# Mutating a minibinder against an Erwinia DUF1380 protein

The starting design was a 63-residue minibinder with three helices and a short strand, modelled against a DUF1380 domain-containing protein from Erwinia. All structures and binding outcomes here were computed, not measured.

Target sequence: MYGTPNELCIQLLKQFAPGERITLIVWTSGNVSDVLDGEDITPEEADEINADISELDSVHEYGVGEETLRAMLENVRESARAEREVRVTAGTLERIARLAGEYIRREEAEGGEGAARRHFPLELDALEAVRKLVM

Starting binder: LSREERARILAEALQNMEEWRAVDEHPAEYERRARETGNPADNVIRVPDGTLAALFKLPLRMV

Co-folded model of the target and the binder:
Amino acid sequence: MYGTPNELCIQLLKQFAPGERITLIVWTSGNVSDVLDGEDITPEEADEINADISELDSVHEYGVGEETLRAMLENVRESARAEREVRVTAGTLERIARLAGEYIRREEAEGGEGAARRHFPLELDALEAVRKLVM
Amino acid sequence: LSREERARILAEALQNMEEWRAVDEHPAEYERRARETGNPADNVIRVPDGTLAALFKLPLRMV
């Protein structure tokens, strides 16, 4: 479980009988940051990792070690890089798209119709998406 | 491709990279400029980094 103290209190009362004795091992974003000191971790990264700790299948058996947290940090950063947006002027974006189109036309001339789709499916999808934005 | 065409493509690609970096480094300034000029070419567009990277790879293959 992951959440605020109030949310977790409510969840505990729902999951366990009133007289049941339990052991809780608590992680905070501060604990994550302390273990990963030297990785230049942001508060947002630490909180995302802390949330992900609640989803680990084997935490109750082995706990959470530095190697596991480091792998989780790399996954968080890889996802952020894939989702990162950049700002560019419409004029620059149009020029990049035109230049990419020159390459695509050359590939079709050399390889025949459909050559670009076969060799660069993702890049061609990107070009088509960008053309809708600037045209 | 001729040497002249490769030089043109490389020069244009490098210029586009420089312009993109300037906007990315100073987004508020360029957003203000777009509002003041009203020129559609100055509009600031948000594009996924992976989309821009994929788009940029195509012309560099010609070099």

The binder's strand paired with a target strand, Ile45 and Val47 making backbone hydrogen bonds to target Val88 and Val86. Binder helix 3 laid Leu55, Leu58 and Pro59 on a largely hydrophobic surface that included target Ile96, Ala100, Tyr103 and Leu127. Helix 1 added polar contacts, with binder Asn16 and Glu19 both reaching target Arg95.

## Step 1: A41S

A41S left predicted binding about the same, so the starting design remained the incumbent, the best so far. This loop residue bonded to target Gly91 through its backbone, which serine could also do. Binder Asp24 lost its salt bridge to target Arg84 at no evident net cost.

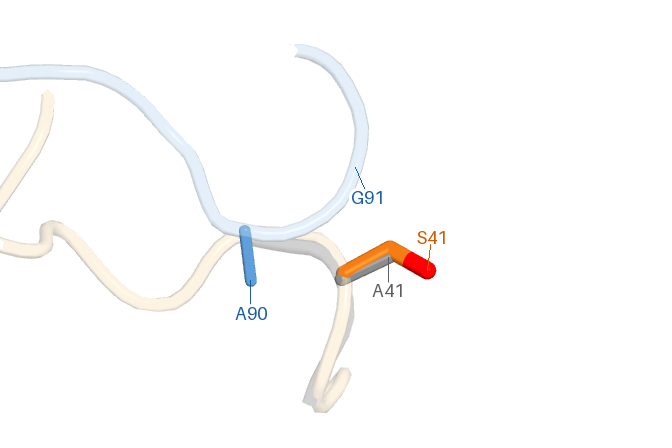
A41S beside target Ala90 and Gly91, with the old side chain gray, the new one orange and target residues blue. Throughout, dashed lines are the polar contacts of just the one model drawn; the description keeps to bonds found in a majority of the models.

## Step 2: L55V

L55V caused a large predicted loss. Leucine had reached from helix 3 to target Ile96, Leu127 and Val130, whereas the valine variant could not be placed reliably. Valine is shorter and less comfortable in a helix, so being hydrophobic was probably not enough.

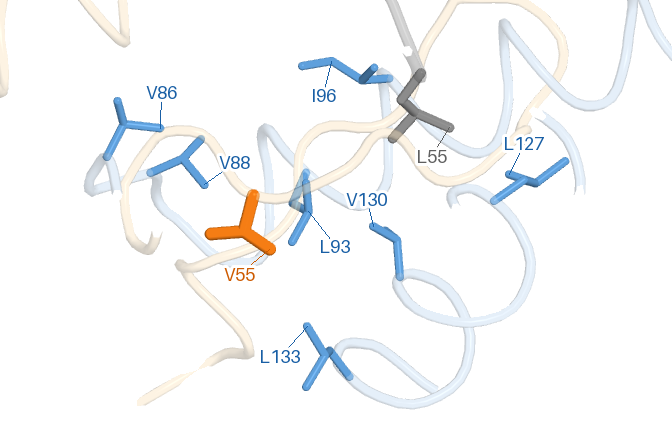
L55V overlaid on the earlier pose, near target Ile96, Leu127 and Val130.

## Step 3: V47R

The predicted effect of V47R was strongly negative. Valine had paired its backbone with target Val86 and rested against target Leu93. With arginine, no dependable pose emerged, plausibly because a long, charged side chain could not fit this nonpolar spot without disturbing the strand.

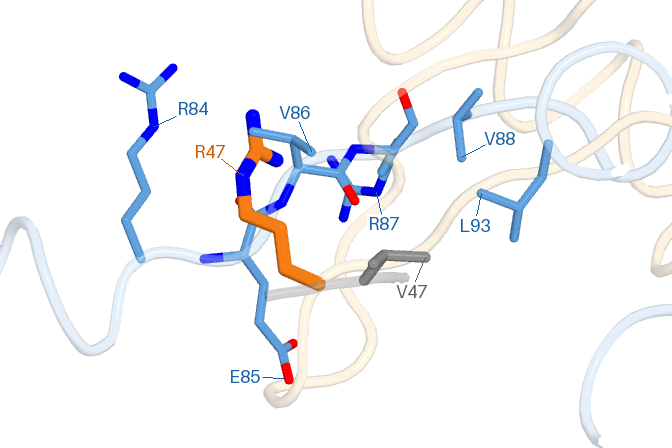
V47R overlaid on the earlier pose, near target Val86, Val88 and Leu93.

## Step 4: M62Y

M62Y made no real difference to the prediction and was not kept. At the end of helix 3, tyrosine preserved methionine's contact with target Tyr103 and added a hydrogen bond to target Arg106. Such peripheral bonds compete with water, which may explain the lack of benefit.

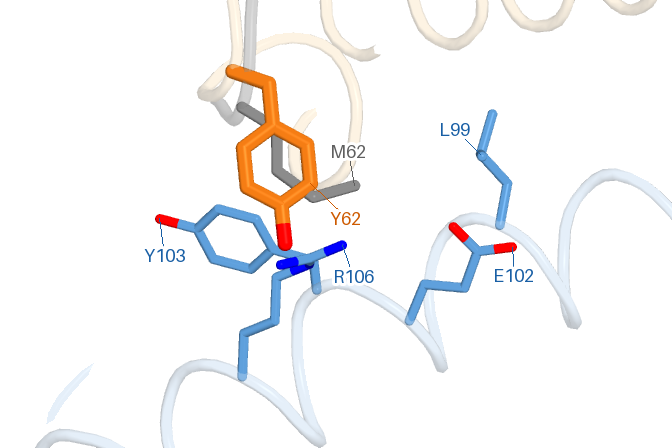
M62Y with target Leu99, Glu102, Tyr103 and Arg106.

## Step 5: D42S

D42S gave a predicted loss. The loop aspartate had only grazed target Thr89, and the variant's placement was uncertain, so the contacts do not explain the result. Aspartate may have helped shape the loop leading into the strand.

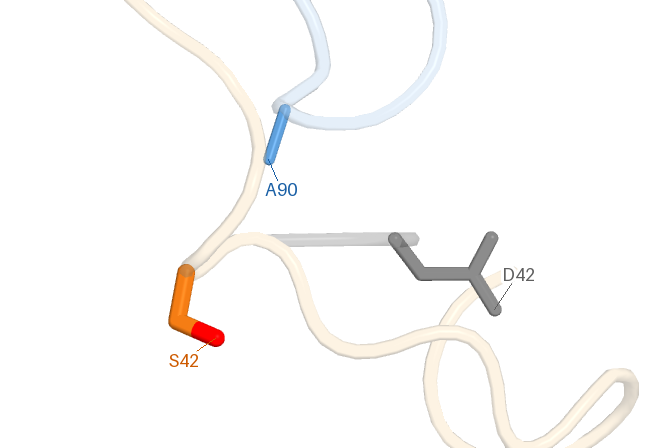
D42S overlaid on the earlier pose, near target Ala90.

## Step 6: R61K

With R61K, predicted binding was essentially unchanged, and arginine stayed. Both side chains lay against target Tyr103 and Phe120, suggesting that either long aliphatic stem could cover those rings from helix 3.

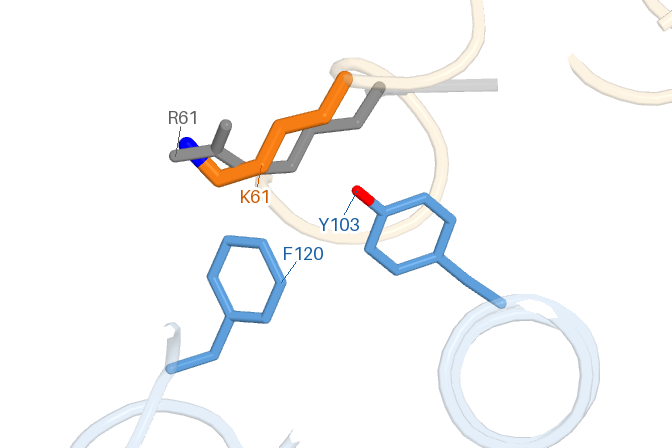
R61K beside target Tyr103 and Phe120.

## Step 7: P48I

A large predicted loss followed P48I. Proline had made only glancing contact with target Arg84 and Glu85, yet the variant had no trustworthy pose. Its value may have been structural, with the ring restraining the backbone where the strand gave way to helix 3.

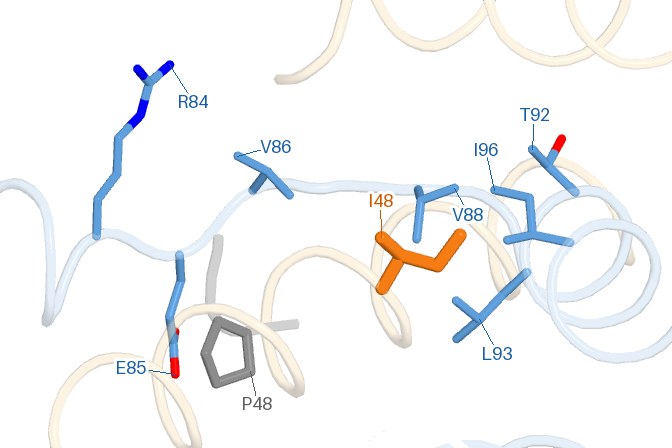
P48I overlaid on the earlier pose, near target Arg84, Glu85 and Val86.

## Step 8: P59I

P59I produced a large predicted gain and became the incumbent. Isoleucine kept proline's contacts with target Leu99 and Ala100 and also reached Ile96. Elsewhere, binder Arg3 picked up target Tyr62, and binder Arg6 met target Ser58.

Proline lacks the amide hydrogen needed for regular helical bonding. Replacing it probably steadied helix 3 as well as supplying more hydrophobic surface, though the two effects could not be separated.

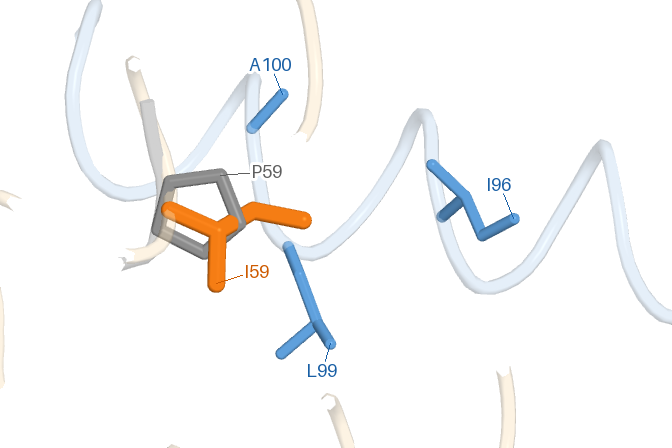
P59I with the binders superimposed, beside target Ile96, Leu99 and Ala100.

## Step 9: R61L

On the P59I background, R61L had a negative predicted effect. In this incumbent, binder Arg61 also made a salt bridge to target Glu55 and a backbone hydrogen bond to target Asp57. Leucine retained only the packing against target Tyr103 and Phe120, and the new contacts of binder Arg3 and Arg6 disappeared. The charge likely helped secure this second patch.

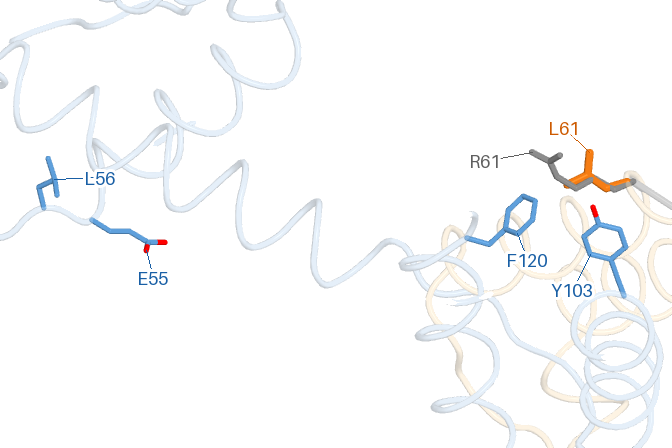
R61L with target Glu55, Leu56, Tyr103 and Phe120.

## Step 10: L52H

L52H came out as a predicted loss. Early in helix 3, leucine had rested on target Val86; histidine instead hydrogen-bonded to target Asn75. Binder Arg3 and Arg6 again lost contacts. The polar bond apparently did not repay the nonpolar fit given up.

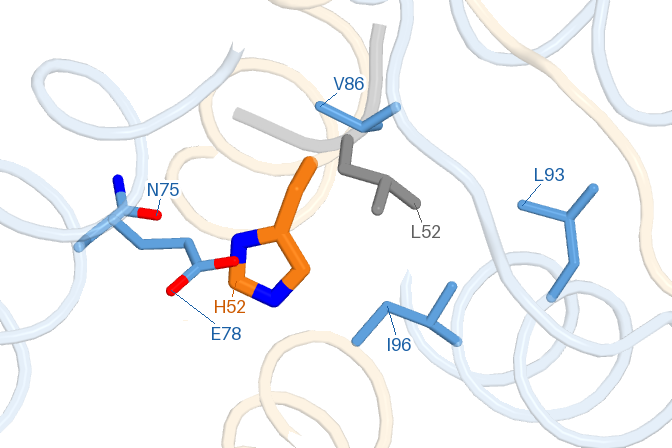
L52H among target Asn75, Glu78, Val86, Leu93 and Ile96.

## Step 11: L52Y

For L52Y, the predicted loss was large. Despite its size, tyrosine only brushed target Val86 and Ile96, and binder Arg6 lost a salt bridge to target Glu61. Together with histidine, this suggested that a rigid, polar ring suited the site less well than leucine.

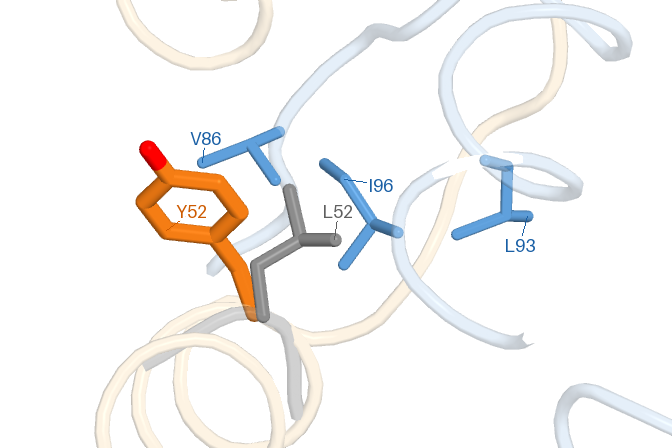
L52Y near target Val86, Leu93 and Ile96.

## Step 12: L58I

L58I had a strongly negative predicted effect. Leucine had sat among target Ala100, Tyr103, Ile104, Phe120 and Glu123. Isoleucine missed Phe120, and binder Arg3 and Arg6 lost contacts too. Since the two residues are isomers, the position of the side-chain branch probably mattered.

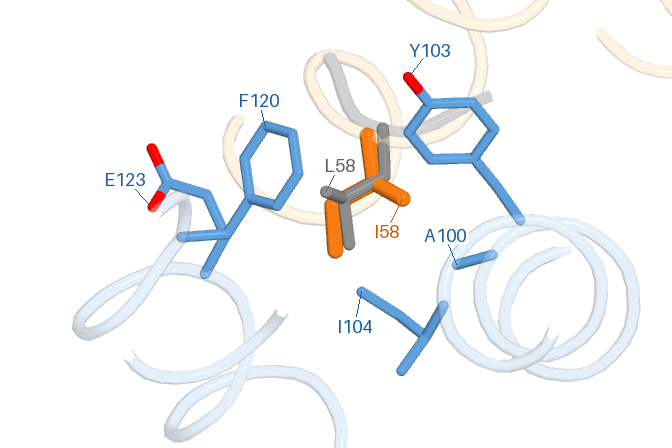
L58I among target Ala100, Tyr103, Ile104, Phe120 and Glu123.

## Step 13: N16L

N16L brought a predicted gain and joined P59I in the incumbent. On helix 1, asparagine had touched target Thr92 and Ile96 and hydrogen-bonded to target Arg95. Leucine gave up that bond and packed against Arg95 and Ile96, whose aliphatic parts plausibly preferred a nonpolar neighbor.

The surrounding packing shifted as well. Binder Met62 gained target Leu99, while binder Val47 and Ile59 lost target Leu93 and Ile96, respectively.

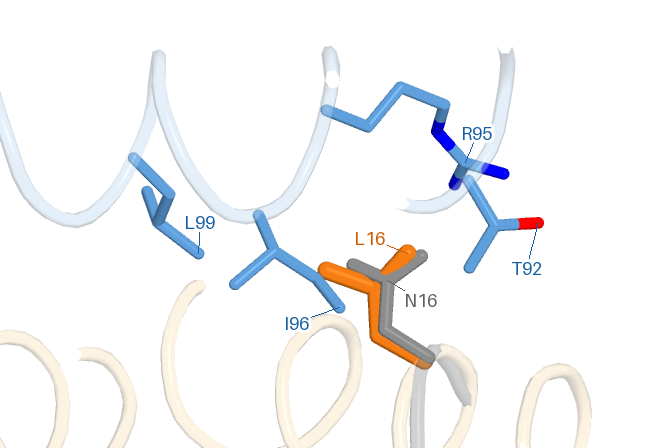
N16L with target Thr92, Arg95, Ile96 and Leu99.

## Step 14: I45L

I45L was predicted to be neutral against the double mutant and was not carried forward. Leucine held the backbone bond to target Val88 and the contact with target Ala90, but not Leu93. Intact strand pairing may have made the swap tolerable.

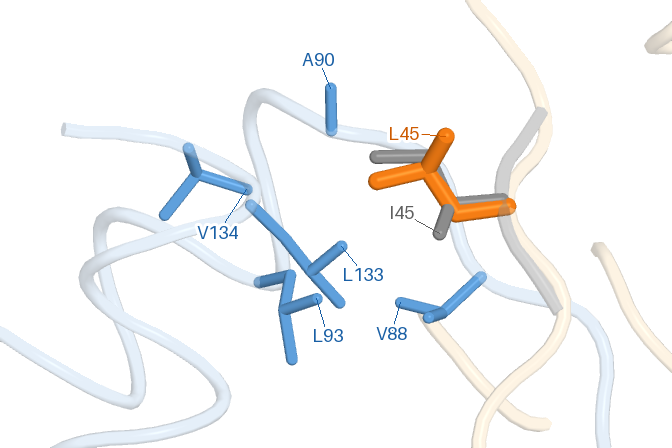
I45L near target Val88, Ala90 and Leu93.

## Step 15: R61Y

R61Y led to a predicted loss. Tyrosine stayed against target Tyr103 and Phe120 but dropped arginine's polar links to target Glu55, Asp57 and Tyr103. As with leucine, covering the rings without a positive charge seemed insufficient.

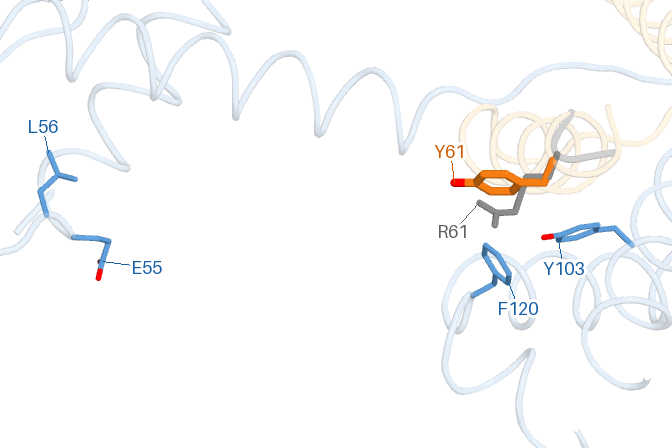
R61Y with target Glu55, Leu56, Tyr103 and Phe120.

## Step 16: L58F

The result of L58F was a large predicted loss. Phenylalanine touched the same target residues as leucine, including Phe120, so the contacts alone offer no explanation. Crowding is a possibility, consistent with the sensitivity to shape suggested by L58I.

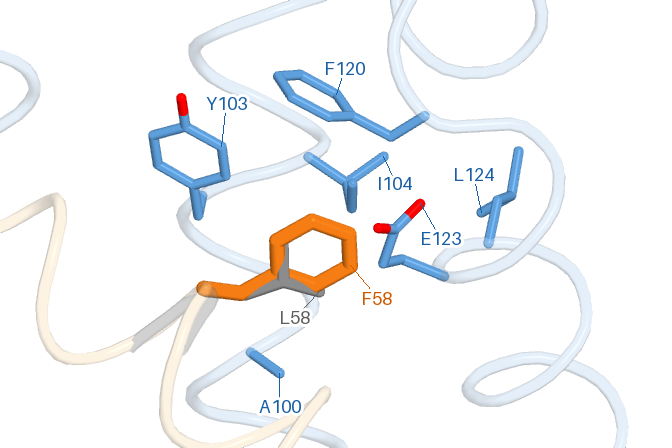
L58F among target Ala100, Tyr103, Ile104, Phe120, Glu123 and Leu124.

## Step 17: L52Y

Repeated with N16L present, L52Y had a negative predicted effect. Leucine's contact with target Val86 vanished, and tyrosine found no consistent partner. Binder Arg21 also lost its salt bridge to target Glu78, perhaps because accommodating the ring shifted nearby side chains.

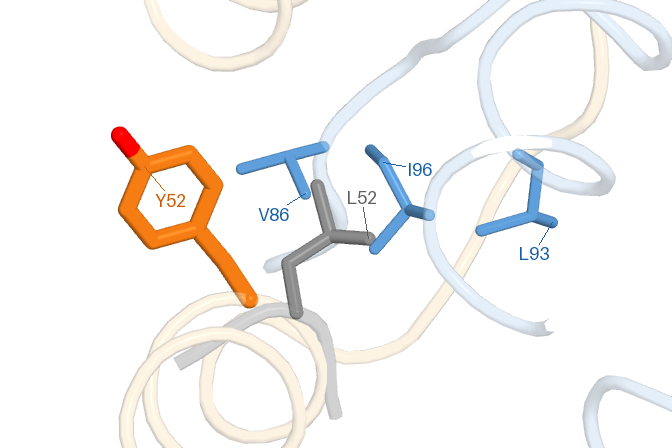
L52Y on the N16L and P59I background, near target Val86, Leu93 and Ile96.

## Step 18: N43Q

N43Q left the prediction about level, and the incumbent stood. Both loop residues bonded to target Ala90 through the backbone, so the extra methylene presumably mattered little.

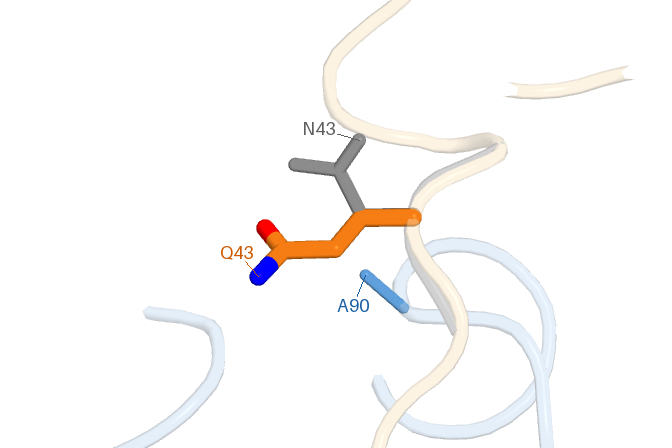
N43Q beside target Ala90.

## The design with N16L and P59I

The best design overall carried N16L and P59I, a large predicted gain over the start, with a confidently modelled interface.

Final binder: LSREERARILAEALQLMEEWRAVDEHPAEYERRARETGNPADNVIRVPDGTLAALFKLILRMV

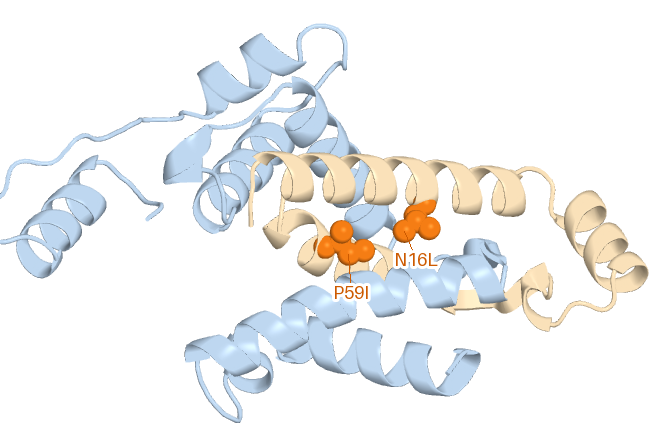
The final complex, with the target pale blue, the binder pale orange and binder Leu16 and Ile59 as orange spheres.

## What this target wants from a binder

The predictions favored well-fitted aliphatic side chains against the target's hydrophobic face: leucine at binder positions 16, 52, 55 and 58, and isoleucine over proline at 59. They also favored a paired strand with valine at binder position 47 and isoleucine or leucine at 45, flanked by Asp42 and Pro48, which probably held its shape. Binder position 61 did best with a long, positive side chain. Arginine reached target Glu55 as well as Tyr103 and Phe120, while lysine was comparable but tested only before P59I.

The models disfavored rings at binder position 52, shortening at 55, altered branching or extra bulk at 58, arginine at 47 and uncharged replacements at 61. The swaps tried at 41, 43 and 62 were tolerated but offered no predicted gain.